# A nanobody against a Bacillota single-strand binding protein

An aspartate stands out on a loop, its negative charge bordering a site built almost entirely of β-strands. It belongs to the target, a protein of the single-strand binding protein family from Bacillota, or possibly one domain of it.

Target sequence: MKLFMISGRIKDIRTRISATQRSFLNMHISSSDGASYEISISYEHVFDNRPLEVGDSVMAKGQIISHESEDASGEVHLSYEFIADHITRY

Starting nanobody: QLQLVESGGGLVQAGGSMRLSCAASGSTSPSLKGWHRQAPGKQRELVAAIRGSLFIYDDSVKGRFTISRDNTKNTVYLQMNSLKVEDTAVYYCARADYEGNPFKFYWGQGTQVTVSS

Computed backbone of the complex, before any changes:
Amino acid sequence: MKLFMISGRIKDIRTRISATQRSFLNMHISSSDGASYEISISYEHVFDNRPLEVGDSVMAKGQIISHESEDASGEVHLSYEFIADHITRY
Amino acid sequence: QLQLVESGGGLVQAGGSMRLSCAASGSTSPSLKGWHRQAPGKQRELVAAIRGSLFIYDDSVKGRFTISRDNTKNTVYLQMNSLKVEDTAVYYCARADYEGNPFKFYWGQGTQVTVSS
């Protein structure tokens, strides 16, 4: 299992509901080198008095989940999701 | 052209510490940099990686290994503490120049780390 930590500024936030009816925030966090990473966090892990907003500086941590898929030509592709279990504004 | 030069490695007793270094030349573009390891009979696996403010660790090394960098030297370090026999492997410095899903890695030559009990 691979763990991640990232800090940076929120560039956008989207709400989604999974197939299991759980509510998530999906957001892009801009790293200090200008790269942007999409992370997902369940609402149950967001403990703050005001909603997270675009422009907030945050630190998020959690696990990286990989997915394998096979295209029509038989090639295996890997994709990655960043699933946070903790986020802190600073 | 990107070149990776590793240093460090060797023999250490369990519970000991070791620091690996990887200097890169020929590129300043953003990239995911880090360390992979391969034990005999096992597949090469990511140990730790860093890019900007993103840090990635295998859960088996979290809290024992620390990745860091010195941007003025274009060098990435892996501080390995509380070493275990299971950490015995060839450690490869690696770099991926693609964001998100790195499909291609550039590799160093590897350095042997041997942890004796």
């Amino acid at each position: 299992m691979k763990l991640f930590m990232i800090s940076g500024r929120i560039k956008d936030i989207r709400t989604r509901i999974s197939a299991t009816q759980r509510s998530f925030l999906n957001m892009h966090i801009s790293s200090s080198d200008g790269a942007s990473y999409e992370i997902s966090i369940s609402y149950e892990h967001v403990f703050d008095n005001r909603p997270l907003e675009v422009g907030d500086s945050v630190m998020a941590k959690g696990q990286i989940i990989s997915h394998e898929s096979e295209d029509a030509s038989g090639e295996v592709h890997l994709s990655y999701e960043f699933i946070a279990d903790h986020i802190t504004r600073y | 052209q990107l070149q990776l030069v590793e240093s460090g490695g060797g023999l250490v007793q369990a519970g000991g510490s070791m620091r690996l270094s990887c200097a890169a030349s020929g590129s300043t573009s953003p990239s995911l940099k880090g360390w992979h390891r391969q034990a005999p009979g096992k597949q090469r696996e990511l140990v730790a990686a860093i890019r900007g403010s993103l840090f990635i660790y295998d859960d088996s090394v979290k809290g024992r290994f620390t990745i860091s960098r010195d941007n003025t030297k274009n060098t990435v370090y892996l501080q390995m503490n509380s070493l275990k026999v299971e950490d015995t492997a060839v450690y490869y410095c690696a770099r991926a120049d693609y964001e998100g899903n790195p499909f291609k890695f550039y590799w160093g030559q590897g350095t042997q780390v041997t942890v004796s009990s």

All structures and binding outcomes here are predicted by computation, not measured. Residues are numbered sequentially along each chain, without an antibody numbering scheme. Each round edits the binder's best version so far, called the parent sequence.

## The CDR2 strand and its approach

In the starting model, the binder's Ser53, Phe55, Tyr57 and Asp59 pair backbone to backbone with target Ser7, Met5, Leu3 and Met1, like neighbouring strands in a sheet.

Problem, round 1. Claim: with Pro30 to Glu and Ser53 to Gly, the variant and the parent sequence bind about equally. True or false?

Solution. False; predicted binding is far worse. In the parent, CDR1's Pro30 grazes target Asp33, while Ser53 hydrogen-bonds to target Ser7 and Ser31. The variant cannot be placed reliably. Glycine removes a hydroxyl and loosens the backbone, and glutamate may repel the aspartate, so either edit could be responsible.

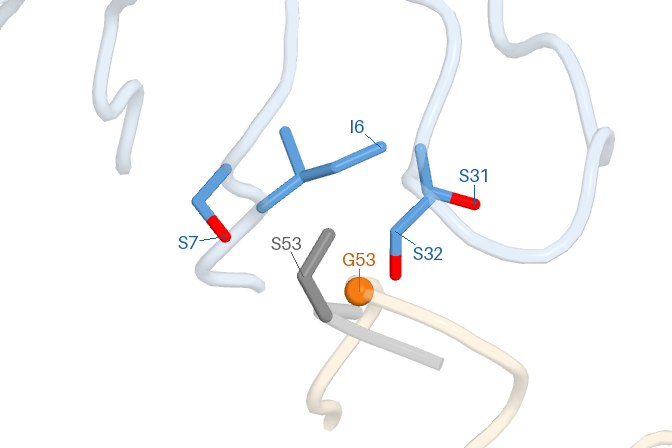
Ser53 to Gly, with the old side chain gray, the new residue orange, and target Ile6, Ser7, Ser31 and Ser32 blue. Each close-up shows one of several predicted models, with close polar atoms joined by dashes; the text counts only contacts that most of the models share.

Problem, round 2. If the Phe55 to Ile variant were made, would it lose grip on the target?

Solution. Yes, its grip is expected to loosen. Both residues pair with the backbone of target Met5, but only phenylalanine also rests against that methionine. Nothing new replaces the ring's contact in this parent, which probably explains the loss.

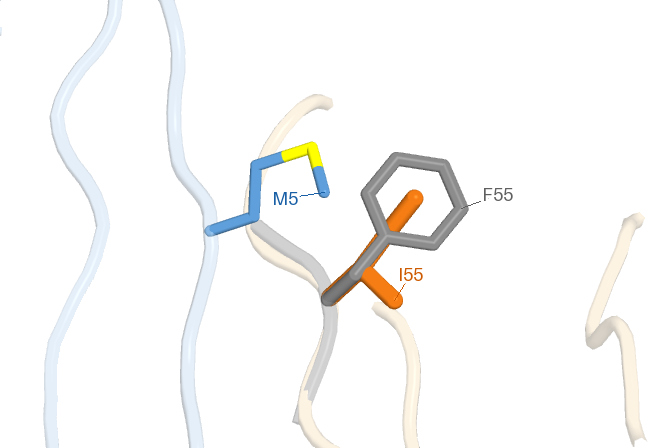
Phe55 to Ile beside target Met5.

Problem, round 3. Is there any binding benefit from Ile56 to Met?

Solution. None; it is a large predicted liability in this parent. CDR2's Ile56 lies against target Ile64, and the variant has no dependable bound arrangement. Methionine is more flexible but also hydrophobic, and the contacts do not explain so steep a drop.

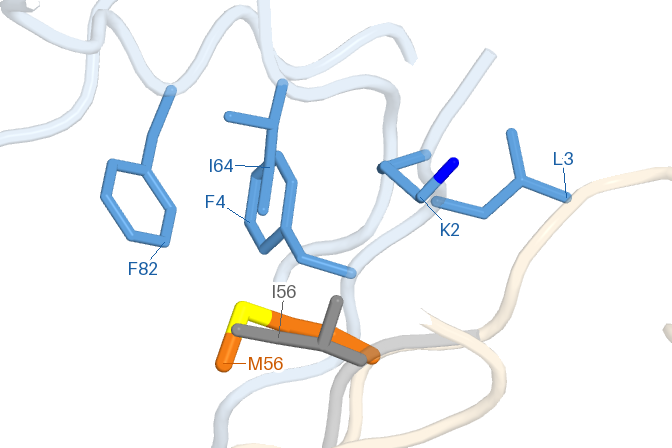
Ile56 to Met, laid onto the parent's pose, near target Phe4, Ile64 and Phe82.

Problem, round 4. In what direction, if any, would Ser53 to Leu move binding?

Solution. Sharply downward, by prediction. Serine sits among hydrogen bonds to target Ser7 and Ser31, whereas the leucine variant finds no settled position. A bulky side chain without a hydroxyl probably suits this polar spot poorly.

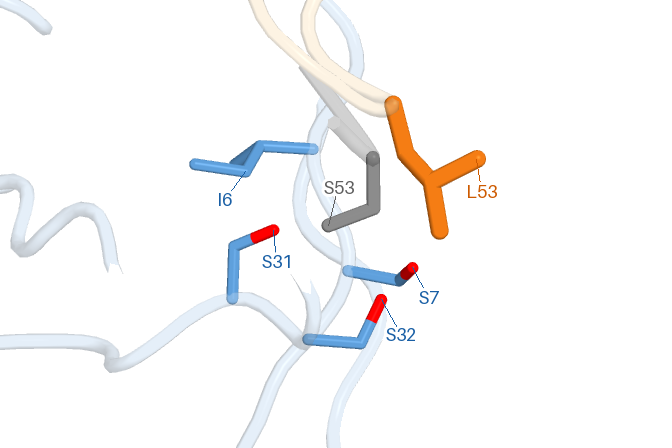
Ser53 to Leu among target Ile6, Ser7, Ser31 and Ser32.

Problem, round 5. Claim: the Arg51 to Tyr variant and the parent sequence bind about equally. True or false?

Solution. False; modelled binding is far worse. CDR2's Arg51 forms a salt bridge with target Asp33 and a hydrogen bond to target Tyr37. With tyrosine, the docking becomes uncertain, plausibly because a stiff, neutral ring cannot reproduce arginine's reach and polar contacts.

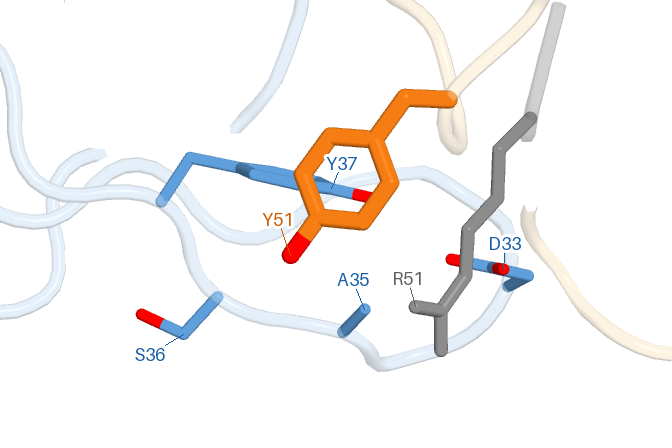
Arg51 to Tyr, laid onto the parent's pose, near target Asp33, Ala35 and Tyr37.

Problem, round 6. Would a Ser53 to Pro variant lose grip on the target?

Solution. Yes, its predicted grip loosens greatly, and no trustworthy complex emerges. Serine uses both backbone and side chain to engage target Ser7 and Ser31. Proline has neither an amide hydrogen nor a hydroxyl, so it probably cannot sustain that network.

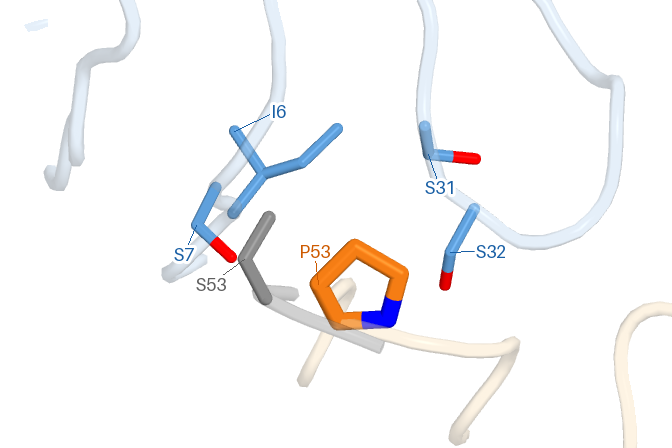
Ser53 to Pro beside target Ile6, Ser7, Ser31 and Ser32.

## The flanking loops and the target's aspartate

Problem, round 7. Is there any binding benefit from Pro30 to Asn with Glu99 to Ile?

Solution. No benefit and no harm are predicted, so the starting design remains the parent sequence. Position 30 gives up its faint touch on target Asp33, and position 99, in CDR3, makes no lasting contact before or after. Neither appears to bear much load.

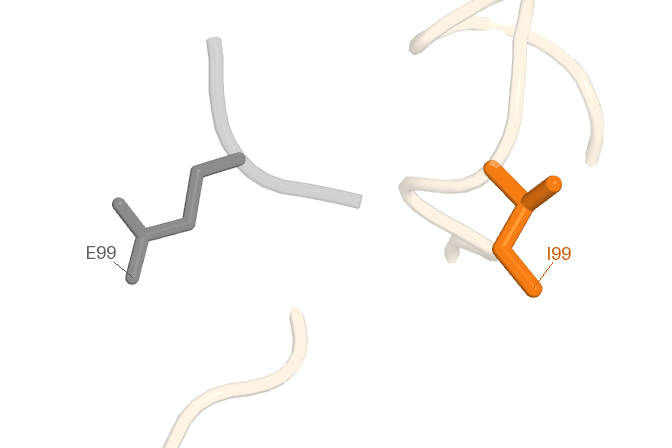
Glu99 to Ile, with the old binder laid onto the new pose and no target residue close enough to draw.

Problem, round 8. Which way, if any, would Arg51 to His with Glu99 to Ile move binding?

Solution. Far downward in the prediction, with no reliable placement. Histidine is shorter than arginine and mostly neutral, so it is unlikely to keep the links to target Asp33 and Tyr37. Because Ile99 is tolerated in round 7, suspicion falls on His51, though it is not tested alone.

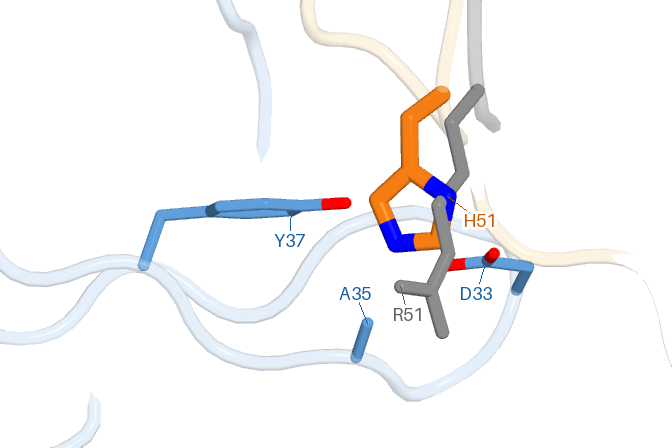
Arg51 to His, laid onto the parent's pose, near target Asp33, Ala35 and Tyr37.

## Along the target's first strand and neighbouring loop

Problem, round 9. Claim: Phe55 to Lys leaves binding about equal to that of the parent sequence. True or false?

Solution. False; computed binding is far worse. Phenylalanine pairs with target Met5 and leans on it, while the lysine variant has no clear docking position. Putting a charge against this nonpolar neighbour may be costly.

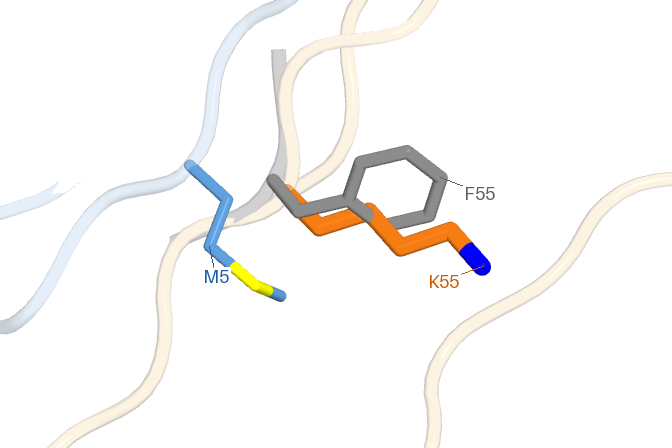
Phe55 to Lys, laid onto the parent's pose, beside target Met5.

Problem, round 10. If Phe55 to Lys and Ile56 to Tyr were made together, would the binder lose grip?

Solution. Yes, a much looser grip is predicted. The parent's hydrophobic contacts with target Met5 and Ile64 give way to an uncertain complex. Lys55 already does such damage alone, so we learn only that Tyr56 does not rescue it.

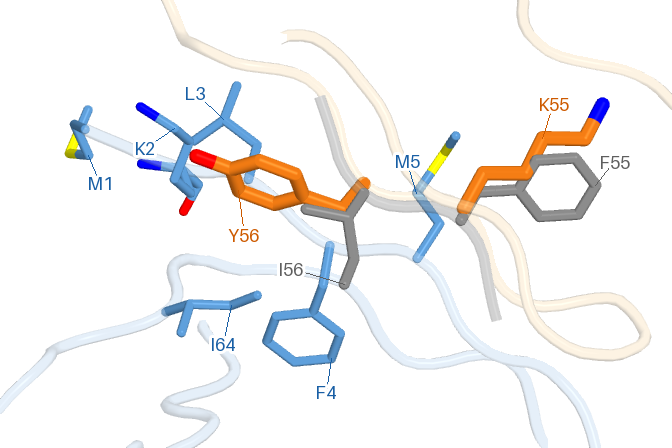
Phe55 to Lys and Ile56 to Tyr, laid onto the parent's pose, near target Leu3, Phe4, Met5 and Ile64.

Problem, round 11. Does Tyr57 to Phe bring any binding benefit?

Solution. Yes, a predicted benefit, and the edit joins the parent sequence. This CDR2 position keeps its backbone hydrogen bond with target Leu3, so the contacts do not explain the gain. Possibly a ring without a hydroxyl better suits the nonpolar surroundings of target Leu3 and Met5.

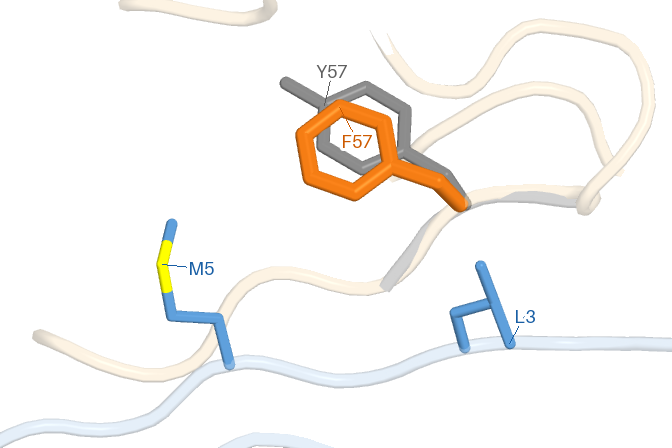
Tyr57 to Phe beside target Leu3 and Met5.

Problem, round 12. In what direction, if any, would Arg51 to Lys with Ser53 to His move binding?

Solution. Steeply downward, as modelled. In this parent, Arg51 bridges to target Asp33, and Ser53 hydrogen-bonds to target Ser7, Ser31 and Ser32. The variant yields no convincing complex. Lysine keeps the charge but changes the hydrogen-bonding geometry, and histidine may crowd the serine's niche; their effects cannot be separated.

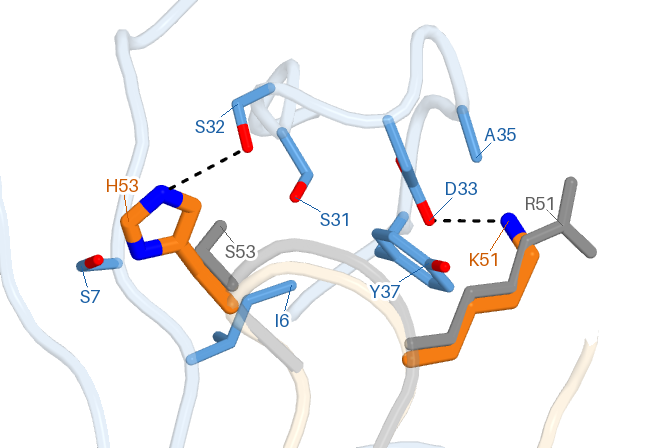
Arg51 to Lys and Ser53 to His near target Ser7, Ser31, Asp33 and Tyr37.

Problem, round 13. Claim: Phe55 to Ile, now made alongside Phe57, binds about as well as the parent sequence. True or false?

Solution. True; predicted binding is about equal, and the edit is not kept. As in round 2, isoleucine retains the backbone bond to target Met5 but loses the packing. The binder's Ser53 also loses its backbone pairing with target Ser7. This time, however, the binder's Phe57 settles against target Leu3, which may compensate.

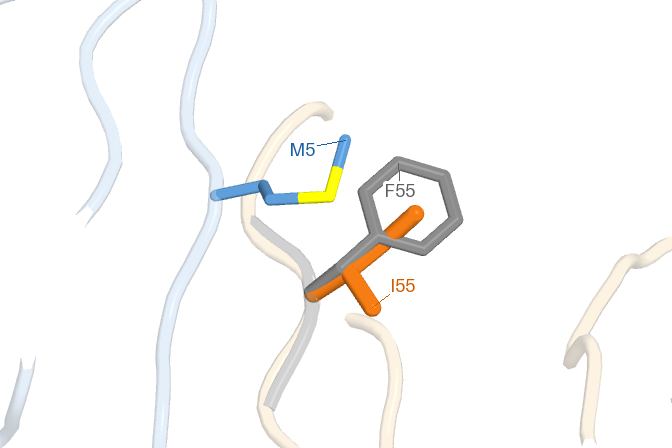
Phe55 to Ile next to target Met5.

Problem, round 14. If the Gly52 to Arg variant were made, would it lose grip?

Solution. Yes, its computed grip loosens severely. This CDR2 glycine skims target Ser31, Ser32 and Asp33, and with arginine the binder has no well-defined position. The nearby negative charge looks inviting, but there is probably too little room for a long side chain.

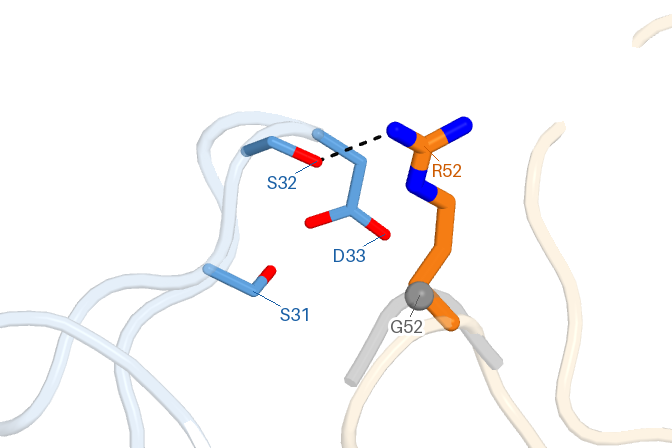
Gly52 to Arg beside target Ser31, Ser32 and Asp33.

## The aromatic patch and its rim

Problem, round 15. Is there any binding benefit from Ser29 to Asp with Ile56 to Met?

Solution. Yes, a predicted benefit, and both edits are carried forward. Position 29, in CDR1, makes no persistent contact either way. Met56 keeps the contact with target Ile64 and also reaches target Tyr80 and Phe82, rings that suit its flexible, sulfur-bearing chain.

Elsewhere, the binder's Glu45 gains a salt bridge and its Leu46 a backbone hydrogen bond, both to target Lys2. Its Arg51 trades the salt bridge with target Asp33 for a backbone hydrogen bond to target Tyr37, and its Ser53 loses backbone bonds to target Ser7 and Ser31. Since Met56 alone fares badly in round 3, the gain may depend on Asp29, Phe57 or both.

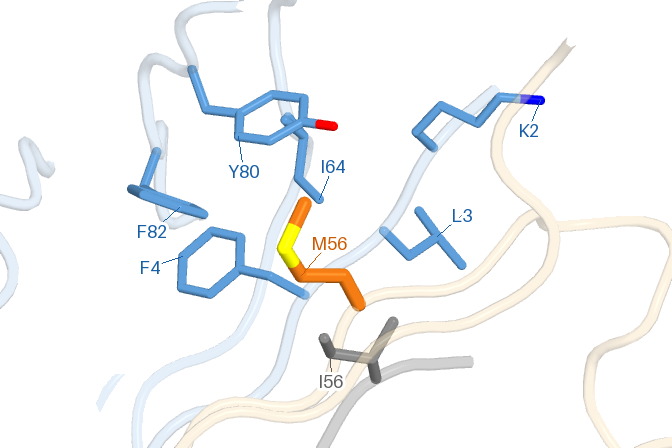
Ile56 to Met among target Phe4, Ile64, Tyr80 and Phe82.

Problem, round 16. Which way, if any, would Gly52 to Met with Asn101 to Gly move binding?

Solution. Far downward, by prediction. Met52 presses on target Asp33 where glycine makes a backbone hydrogen bond, and CDR3's position 101 loses its light touch on target Leu78. The binder regains the salt bridge to target Asp33 and pairing with target Ser7, but loses contacts with target Lys2 and Tyr37. Crowding at position 52 would fit round 14, although Gly101 may contribute.

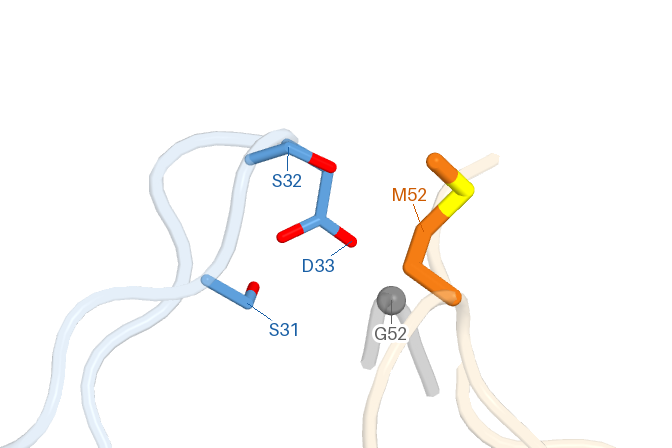
Gly52 to Met beside target Ser31, Ser32 and Asp33.

Problem, round 17. Claim: with Leu54 to Met and Phe55 to Arg, the variant and the parent sequence bind about equally. True or false?

Solution. False; the variant is predicted to bind worse. Like leucine, CDR2's Met54 nestles among target Phe4, Ile6, Tyr37 and Phe82, and Arg55 keeps the backbone bond to target Met5. The binder's Arg51 exchanges contacts with target Tyr37 for others with target Asp33 and Ala35. No clear cause emerges, though a charge at position 55 is also unfavourable in round 9.

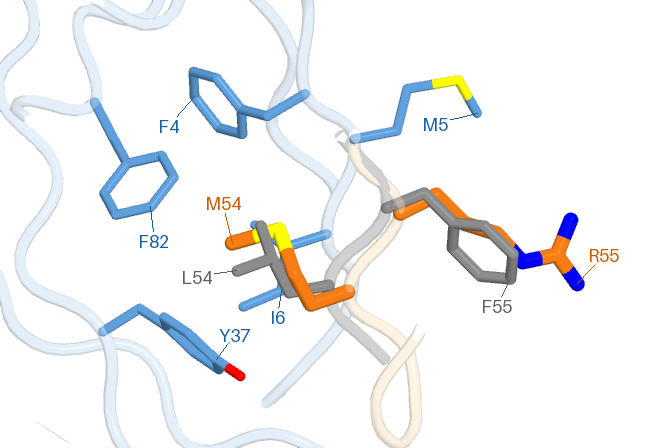
Leu54 to Met and Phe55 to Arg near target Phe4, Met5, Ile6, Tyr37 and Phe82.

Problem, round 18. Would a Phe105 to Met variant lose grip on the target?

Solution. No, its grip is expected to tighten, and the edit is kept. CDR3's Phe105 rests on target Leu78, which methionine only brushes. Meanwhile, the binder's Phe103 gains packing against target Ser79, and its Arg51 recovers the salt bridge with target Asp33. A slimmer side chain may let the surrounding loop settle more favourably.

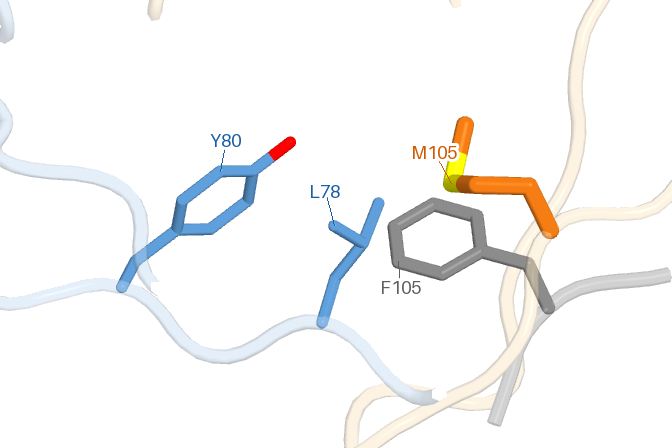
Phe105 to Met near target Leu78 and Tyr80.

## The whole interface

The best design carries Ser29 to Asp, Ile56 to Met, Tyr57 to Phe and Phe105 to Met. It is predicted to bind far better than the start, with a confidently modelled interface.

Final sequence: QLQLVESGGGLVQAGGSMRLSCAASGSTDPSLKGWHRQAPGKQRELVAAIRGSLFMFDDSVKGRFTISRDNTKNTVYLQMNSLKVEDTAVYYCARADYEGNPFKMYWGQGTQVTVSS

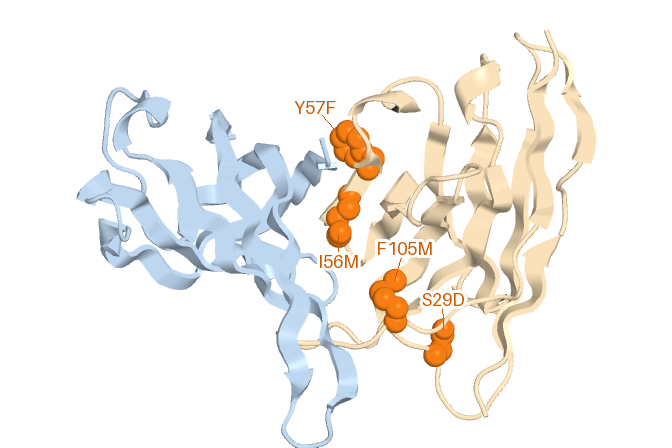
The final complex, with the target pale blue, the binder pale orange and side chains that differ from the start as orange spheres.

The predictions favour a binder that extends the target's sheet, pairing its positions 55, 57 and 59 with target Met5, Leu3 and Met1. Hydrophobic side chains line this stretch: Leu54 in the target's aromatic patch, phenylalanine at 55 and 57, and, in the final background, Met56 against target Ile64 and Tyr80. Just before it, they favour arginine at 51 for target Asp33 and Tyr37, glycine at 52, and a small, hydrogen-bonding serine at 53.

Around this core, the final model places the binder's acidic Glu45 and Asp58 against target Lys2, its Phe103 along target Leu78 to Tyr80, and its Lys104 against target Glu75, although no round tests those positions. At binder position 105, methionine is preferred to phenylalanine. The changes to avoid, on these predictions, are replacing the binder's Arg51, adding bulk at 52 or 53, putting proline at 53, and placing a positive charge at 55.